Interviewer: The target is a PqqD family protein from an unclassified Labrys, possibly just one domain: MSDDTKLLFKQSIDVESNELPDGYVVHDRARDKVHFLNLTAAILFELCNGRNTVTAMEEFLQKHFDLPHAPTTEVESCLADLQSQGLIERIQAEAV

The starting antibody Fv, numbered sequentially along each chain, is: VH: EVQLQESGTELVKPGASVKISCKASGYTFTDTFLHWVKQRPEQGLEWIGYINPYDGDAKYNEKFKVKATLTADQSSSTAYMQLNSLTSEDSAVYFCKRRSYDGDVIEYWGQGTTLTVSS VL: DIELTQSPSSLSASLGGKVTITCKASQDVRFFLGWYQHKPGKGPRLLIHYTRKLAPGIPSRFRGSGSGRDYSFSISNLEGGDIATYYCLQRLSGDTFGGGTKLEIK

The two are predicted to dock like this:
Amino acid sequence: MSDDTKLLFKQSIDVESNELPDGYVVHDRARDKVHFLNLTAAILFELCNGRNTVTAMEEFLQKHFDLPHAPTTEVESCLADLQSQGLIERIQAEAV
Amino acid sequence: EVQLQESGTELVKPGASVKISCKASGYTFTDTFLHWVKQRPEQGLEWIGYINPYDGDAKYNEKFKVKATLTADQSSSTAYMQLNSLTSEDSAVYFCKRRSYDGDVIEYWGQGTTLTVSS
Amino acid sequence: DIELTQSPSSLSASLGGKVTITCKASQDVRFFLGWYQHKPGKGPRLLIHYTRKLAPGIPSRFRGSGSGRDYSFSISNLEGGDIATYYCLQRLSGDTFGGGTKLEIK
Repeated sequence: MSDDTKLLFKQSIDVESNELPDGYVVHDRARDKVHFLNLTAAILFELCNGRNTVTAMEEFLQKHFDLPHAPTTEVESCLADLQSQGLIERIQAEAV
Repeated sequence: EVQLQESGTELVKPGASVKISCKASGYTFTDTFLHWVKQRPEQGLEWIGYINPYDGDAKYNEKFKVKATLTADQSSSTAYMQLNSLTSEDSAVYFCKRRSYDGDVIEYWGQGTTLTVSS
Repeated sequence: DIELTQSPSSLSASLGGKVTITCKASQDVRFFLGWYQHKPGKGPRLLIHYTRKLAPGIPSRFRGSGSGRDYSFSISNLEGGDIATYYCLQRLSGDTFGGGTKLEIK
């Protein structure tokens, strides 16, 4: 198994986001579960479109949150949580 | 108490340059970007760009990339905006601002620097 | 770059009423849109970020909504202190302000 491909994520097929007055919620229709996402998680969930690398998401959050450094640890932790909840899936990218 | 203190009112002639300052206090200067915004009564608010005081990296609105130069001095906790080749279109109020994400999203704005370019 | 078209440019409304302001982006801004209040002699004040998230201390009578290119902002139970100019701002790619909406209350 080669690790020369970039790590990519996309939203899971049976999951959809719904905007509610009290925040961002994601409905997992397969399990009939609702997840509340804080702002960072909601942004990362929206960025998981199968085309953004983890590095690109980190750079986006750095600039969106006006951070002096890319928030590598925070992004990786948040992506791991979203993946463990079944809200996003890892996919393979083409090697560059 | 977070404060952004801008330089005072400036009256300048066309063709000159001016350097507007924004002195930060009450937080670690290098922890966040500083943004600059232009306000004119008839044209509203325009974003000029930001500076990352940690590494000096700056990003500009394309409209201002020739007009403005953003710098930061860590030792004085002061950001600067230089405006070149001034015209009457540069007469405006200029704000610096920062956005904090510590718990909630909070913005802090300077008091504004009024620049008047007159012949 | 991304342009924002804000409508209307001015409004007049009654105390206790409701107003709605729209902001249309030249391209999908993916919820990275906020709303500001600006009063003469003060710096602008952030009201809403990420389409609908209230900034601290902002009452729930301020609301944001929208997606894609089309966003809305409303104020319910209008108070005299709401007299101001309101701006949308996108933060997807750089920053861009809308043209502003001047609100007057009779």

How does it sit?

Designer: The heavy chain holds the target's loop around D66, hydrogen-bonding through T32, F33 and H35. Light-chain aromatics cover the target's helical L39, I43 and F60. Structures and outcomes here all come from computational prediction, not measurement.

Interviewer: The first trial pairs heavy-chain Y50F, where tyrosine grazes target K63, with Y101L, where tyrosine packs on target F65. What is the predicted effect on binding?

Designer: Decline, and a large one. Leucine still touches F65, while the new phenylalanine has no steady contact. The lost ring or either lost hydroxyl could matter.

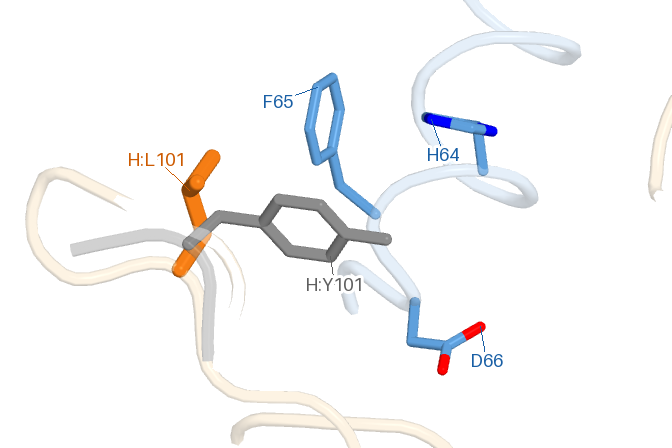
Heavy-chain Y101L beside target H64, F65 and D66, with the old side chain gray, the new orange and the target blue. Only one of the repeated predictions is pictured each time, with dashes for its possible hydrogen bonds; the description keeps to bonds found in a majority of the models.

Interviewer: Heavy-chain F33 contacts target K63 and D66, and Y54 covers target P68 and H69. Would F33Y with Y54S strengthen predicted binding?

Designer: No, it would weaken. The pose shifts, the new tyrosine lies against target D66 through P68, and serine loses steady contact, probably being too short.

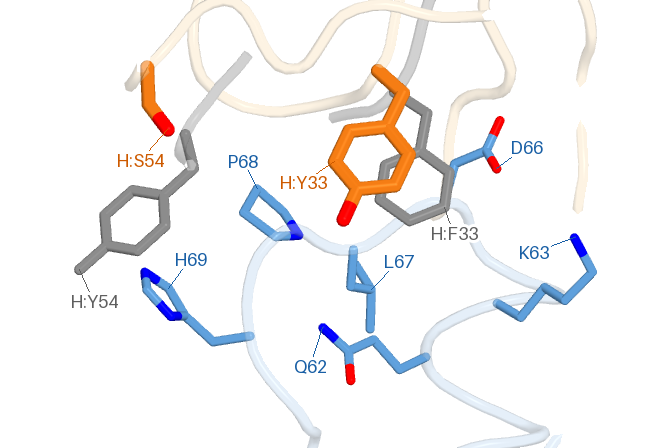
Heavy-chain F33Y and Y54S with target Q62, K63 and D66 through H69.

Interviewer: Heavy-chain N52 brushes target Q62, L67 and P68. Will N52D, with Y101S replacing the ring on target F65, engage more strongly in the model?

Designer: No, far less strongly. No reliable pose emerges, so any explanation is tentative, but serine offers little surface for covering a phenylalanine.

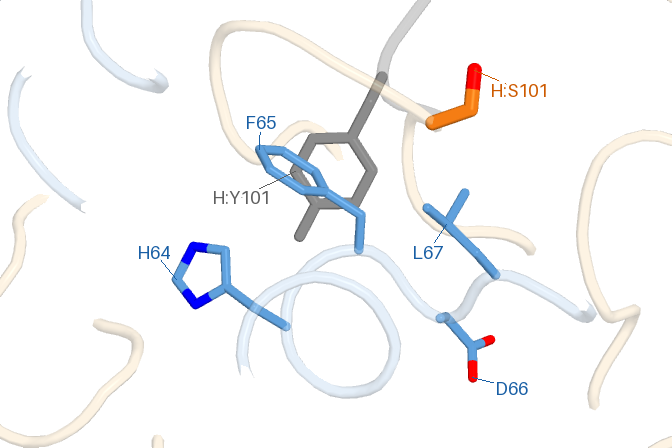
Heavy-chain Y101S with target H64 through L67.

Interviewer: Take heavy-chain F33L, beside target K63 and D66, with light-chain S93D, at a position without steady contact. Is predicted affinity intact?

Designer: No, it drops. Leucine keeps the backbone hydrogen bond to D66 but loses K63. The aspartate finds no partner, and either mutation could be responsible.

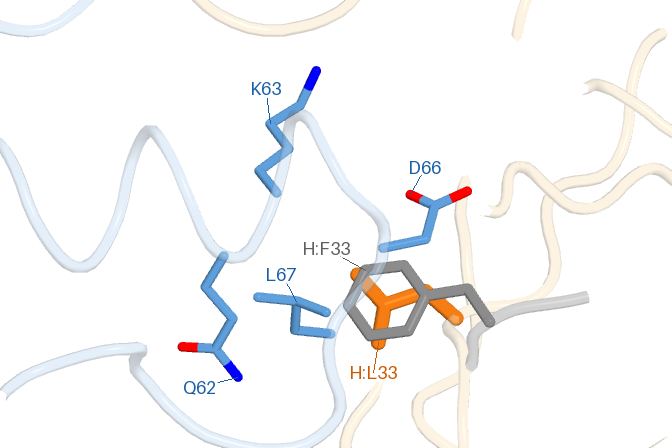
Heavy-chain F33L with target Q62, K63, D66 and L67.

Interviewer: Would heavy-chain F33K, at that same site, and light-chain Y50V, where tyrosine covers target L39 and I43, bind any differently from the baseline?

Designer: Yes, more weakly, by prediction. Lysine keeps the D66 backbone bond without forming a salt bridge. Valine retains only I43, suggesting it covers too little of this hydrophobic patch.

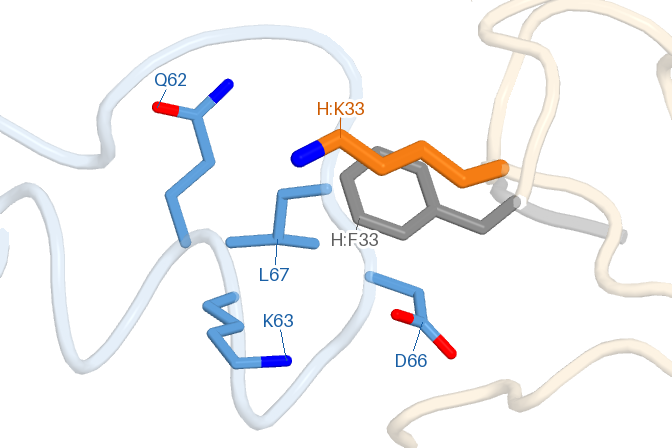
Heavy-chain F33K with target Q62, K63, D66 and L67.

Interviewer: Light-chain R30 hydrogen-bonds to target E46's backbone. Does predicted binding rise with R30K plus heavy-chain F33L beside target D66?

Designer: Yes, it rises, and this becomes the baseline. In a shifted pose, lysine packs on target F60 and leucine on D66 and L67. Since F33L also appeared in a weaker design, its partner mutation seems to matter, though neither is tested alone.

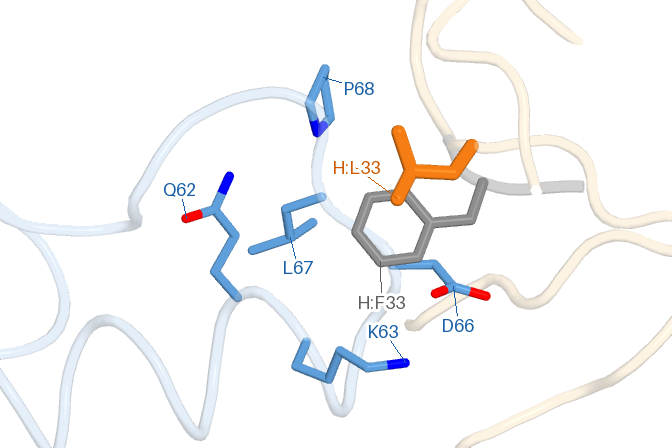
Heavy-chain F33L with target Q62, K63 and D66 through P68.

Interviewer: Light-chain F31 now skims target E46, and L92 rests on target F60. A verdict on the predicted effect of F31I with L92G?

Designer: Decline, a steep one. Isoleucine still skims E46, but glycine hardly reaches F60. Removing that hydrophobic cover and loosening the loop may both cost something.

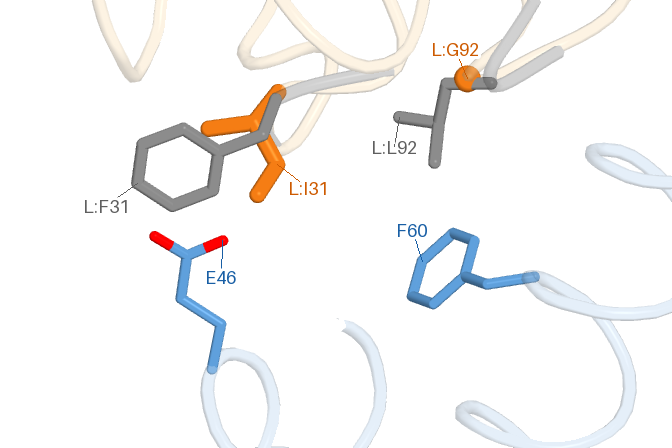
Light-chain F31I and L92G with target E46 and F60.

Interviewer: Heavy-chain R99 bonds to target H64's backbone and packs on D66, while light-chain G94's backbone bonds to target K63. Would R99K with G94D strengthen modelled binding?

Designer: No, it would weaken sharply. Lysine keeps arginine's contacts, but aspartate loses the K63 bond and the pose moves. Perhaps that loop needs glycine's backbone freedom.

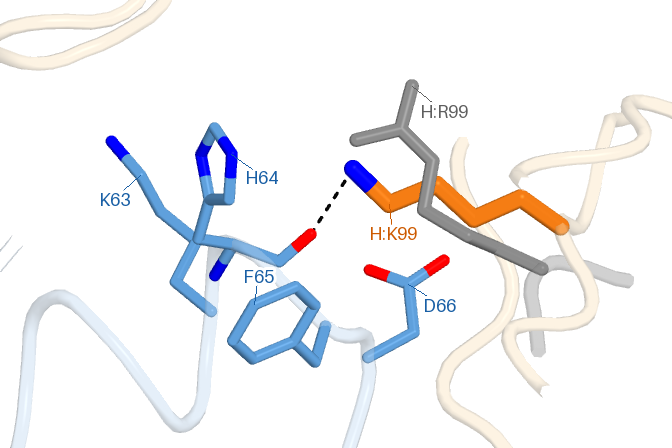
Heavy-chain R99K with target K63 through D66.

Interviewer: Light-chain R91 bonds to the backbone of target K63 and H64 and forms a salt bridge with D66, though it sits near K63's positive charge. Will R91L, with L92R over target F60, engage more strongly?

Designer: No, less strongly, the prediction says. The pose shifts, leucine packs on H64, and the new arginine only grazes target E46, L47 and F60. Polar bonds and hydrophobic packing disappear together, a plausible double cost.

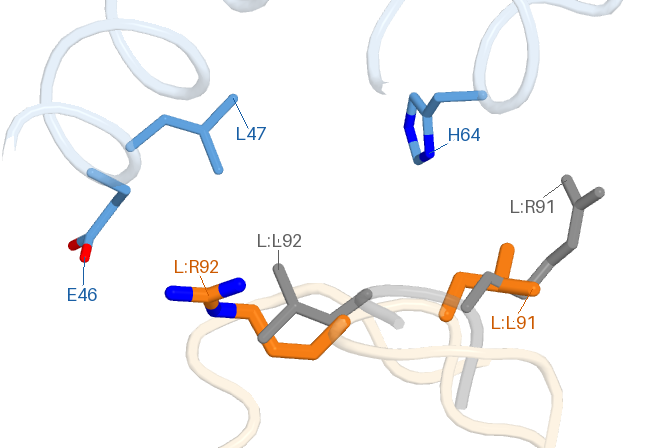
Light-chain R91L and L92R with target E46, L47 and H64, the old binder overlaid on the new pose.

Interviewer: Heavy-chain Y54 lies on target H69, and K97 barely reaches target D66. Do Y54T and K97R leave predicted affinity intact?

Designer: Yes, it is about the same, so the baseline stays. Threonine packs on target P68 and arginine forms a salt bridge with D66. An extra charge pair need not bring a net gain.

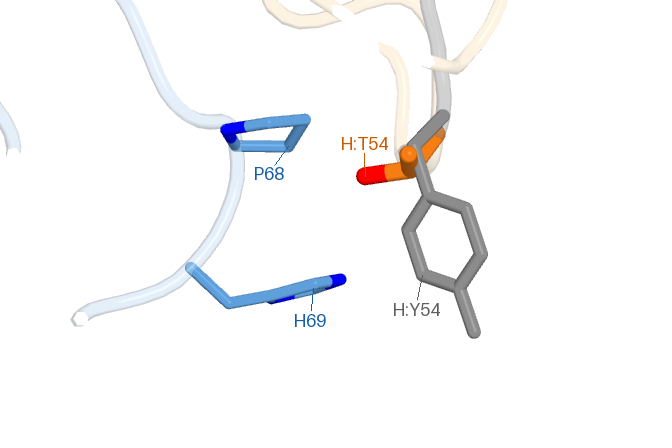
Heavy-chain Y54T with target P68 and H69.

Interviewer: Light-chain F32 contacts target I43, L47, F60 and H64. Would F32L, with R91E replacing the arginine by target K63 and D66, change predicted binding?

Designer: Yes, it would be stronger, and both mutations join the baseline. Leucine keeps I43 and F60, while glutamate merely brushes F60 and H64. The pose shifts, and heavy-chain W47 and Y50 pack on K63. Relieving repulsion near K63 may help, but R91L removed that charge too, so the explanation is incomplete.

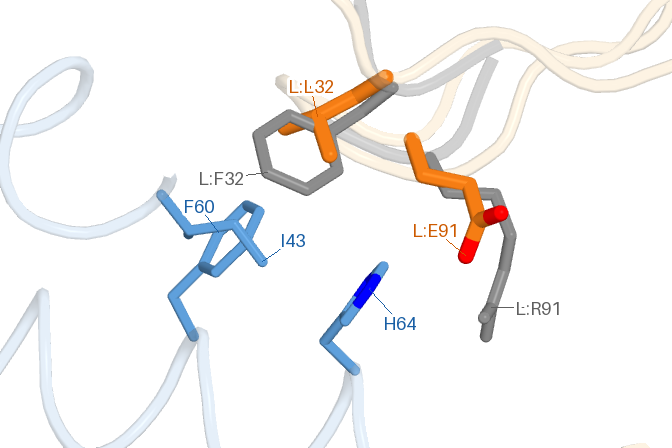
Light-chain F32L and R91E with target I43, F60 and H64, the old binder overlaid on the new pose.

Interviewer: Light-chain E91 has only those faint contacts, and D95 forms a salt bridge with target K63. Does predicted binding rise after E91N and D95R?

Designer: No, it falls. Asparagine grazes target K63 and H64, arginine pairs with target D66 instead, and the pose shifts. K63 probably prefers acidic neighbors.

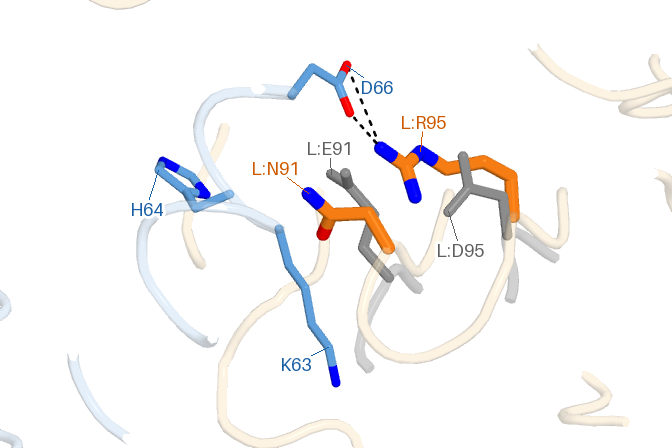
Light-chain D95R and E91N with target K63, H64 and D66, the old binder overlaid on the new pose.

Interviewer: Heavy-chain D31 brushes target D66 and P68. Light-chain Y50 packs on target L39 and H64, hydrogen-bonding to the latter. Your prediction for D31Y with Y50M?

Designer: Decline, by a wide margin. The new tyrosine stays peripheral, while methionine packs only on target I43. Light-chain K30 also loses a salt bridge to target E46. As with valine, losing the ring and hydroxyl at light-chain 50 is a likely cause.

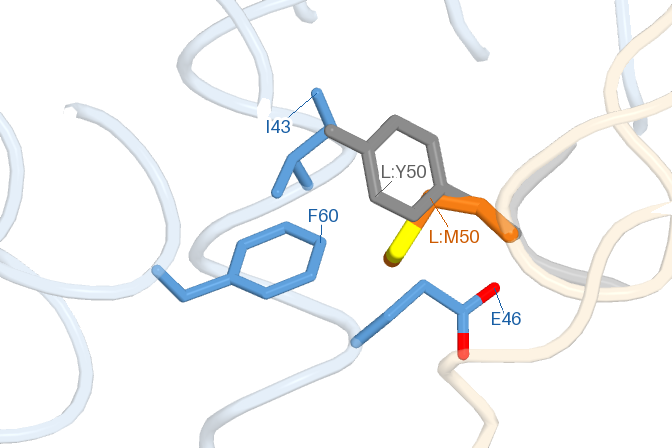
Light-chain Y50M with target I43, E46 and F60, the old binder overlaid on the new pose.

Interviewer: Heavy-chain L33 contacts target D66 and L67, and light-chain E91 skims target F60 and H64. Would L33F with E91D strengthen predicted binding?

Designer: No, it would stay about the same, leaving the baseline unchanged. Phenylalanine adds target Q62 and K63, and aspartate hydrogen-bonds to H64. Both keep their chemical character, which may explain the tolerance.

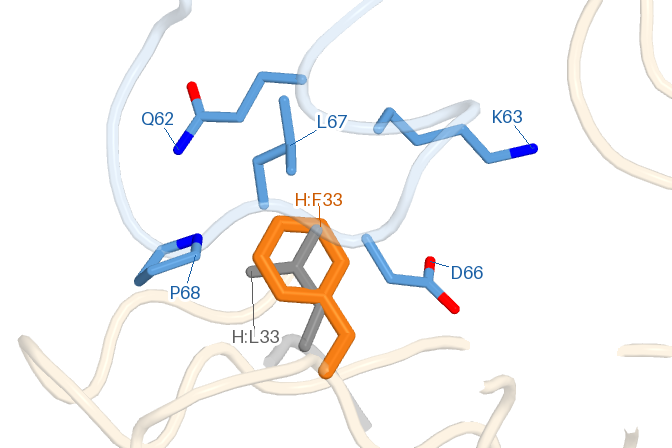
Heavy-chain L33F with target Q62, K63 and D66 through P68.

Interviewer: Heavy-chain T30 grazes target P68, and N52 bonds to its backbone. Will T30I with N52V engage more strongly in the model?

Designer: No, about as strongly, so neither is kept. Isoleucine remains marginal, and valine packs on P68, perhaps offsetting the lost hydrogen bond.

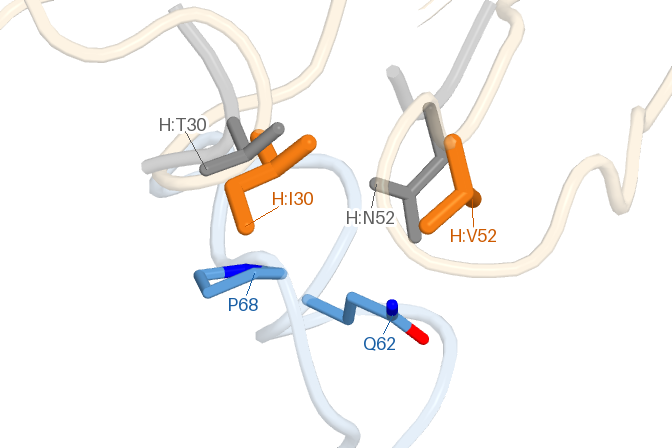
Heavy-chain N52V and T30I with target Q62 and P68.

Interviewer: Which design is best overall?

Designer: The one with heavy-chain F33L and light-chain R30K, F32L and R91E. It is predicted to bind far better than the start, with a confidently modelled interface: VH: EVQLQESGTELVKPGASVKISCKASGYTFTDTLLHWVKQRPEQGLEWIGYINPYDGDAKYNEKFKVKATLTADQSSSTAYMQLNSLTSEDSAVYFCKRRSYDGDVIEYWGQGTTLTVSS VL: DIELTQSPSSLSASLGGKVTITCKASQDVKFLLGWYQHKPGKGPRLLIHYTRKLAPGIPSRFRGSGSGRDYSFSISNLEGGDIATYYCLQELSGDTFGGGTKLEIK

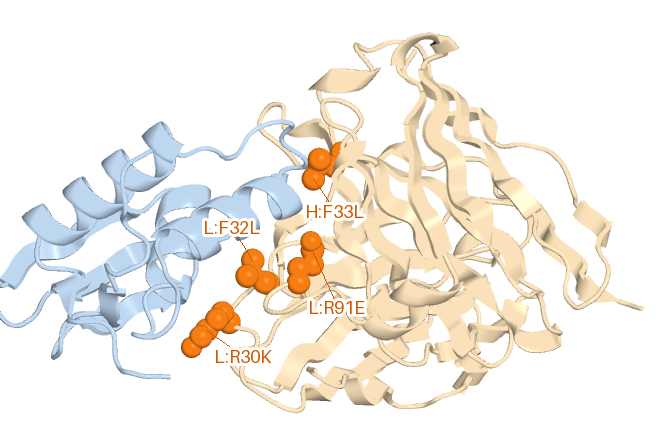
The final complex, target pale blue and binder pale orange, with changed side chains as orange spheres.

Interviewer: What does this target want from a binder?

Designer: The predictions favor hydrogen bonds to target D66 from heavy-chain 32, 33, 35 and 99, with leucine or phenylalanine at 33, and tyrosine at heavy-chain 101 against target H64 and F65. Target K63 suits the aromatic heavy-chain W47 and Y50 and a salt bridge from light-chain D95, with an acid at light-chain 91.

On the helices, they favor hydrophobic light-chain F31 and L32 over target I43, light-chain Y50 against target L39 and H64, and light-chain K30 paired with target E46. Heavy-chain 30 and 52, near target P68, look more forgiving.

They disfavor replacing heavy-chain Y101 or light-chain Y50, L92 or G94, and reversing the charge of light-chain D95. Because every mutation comes in a pair, these preferences remain inferences.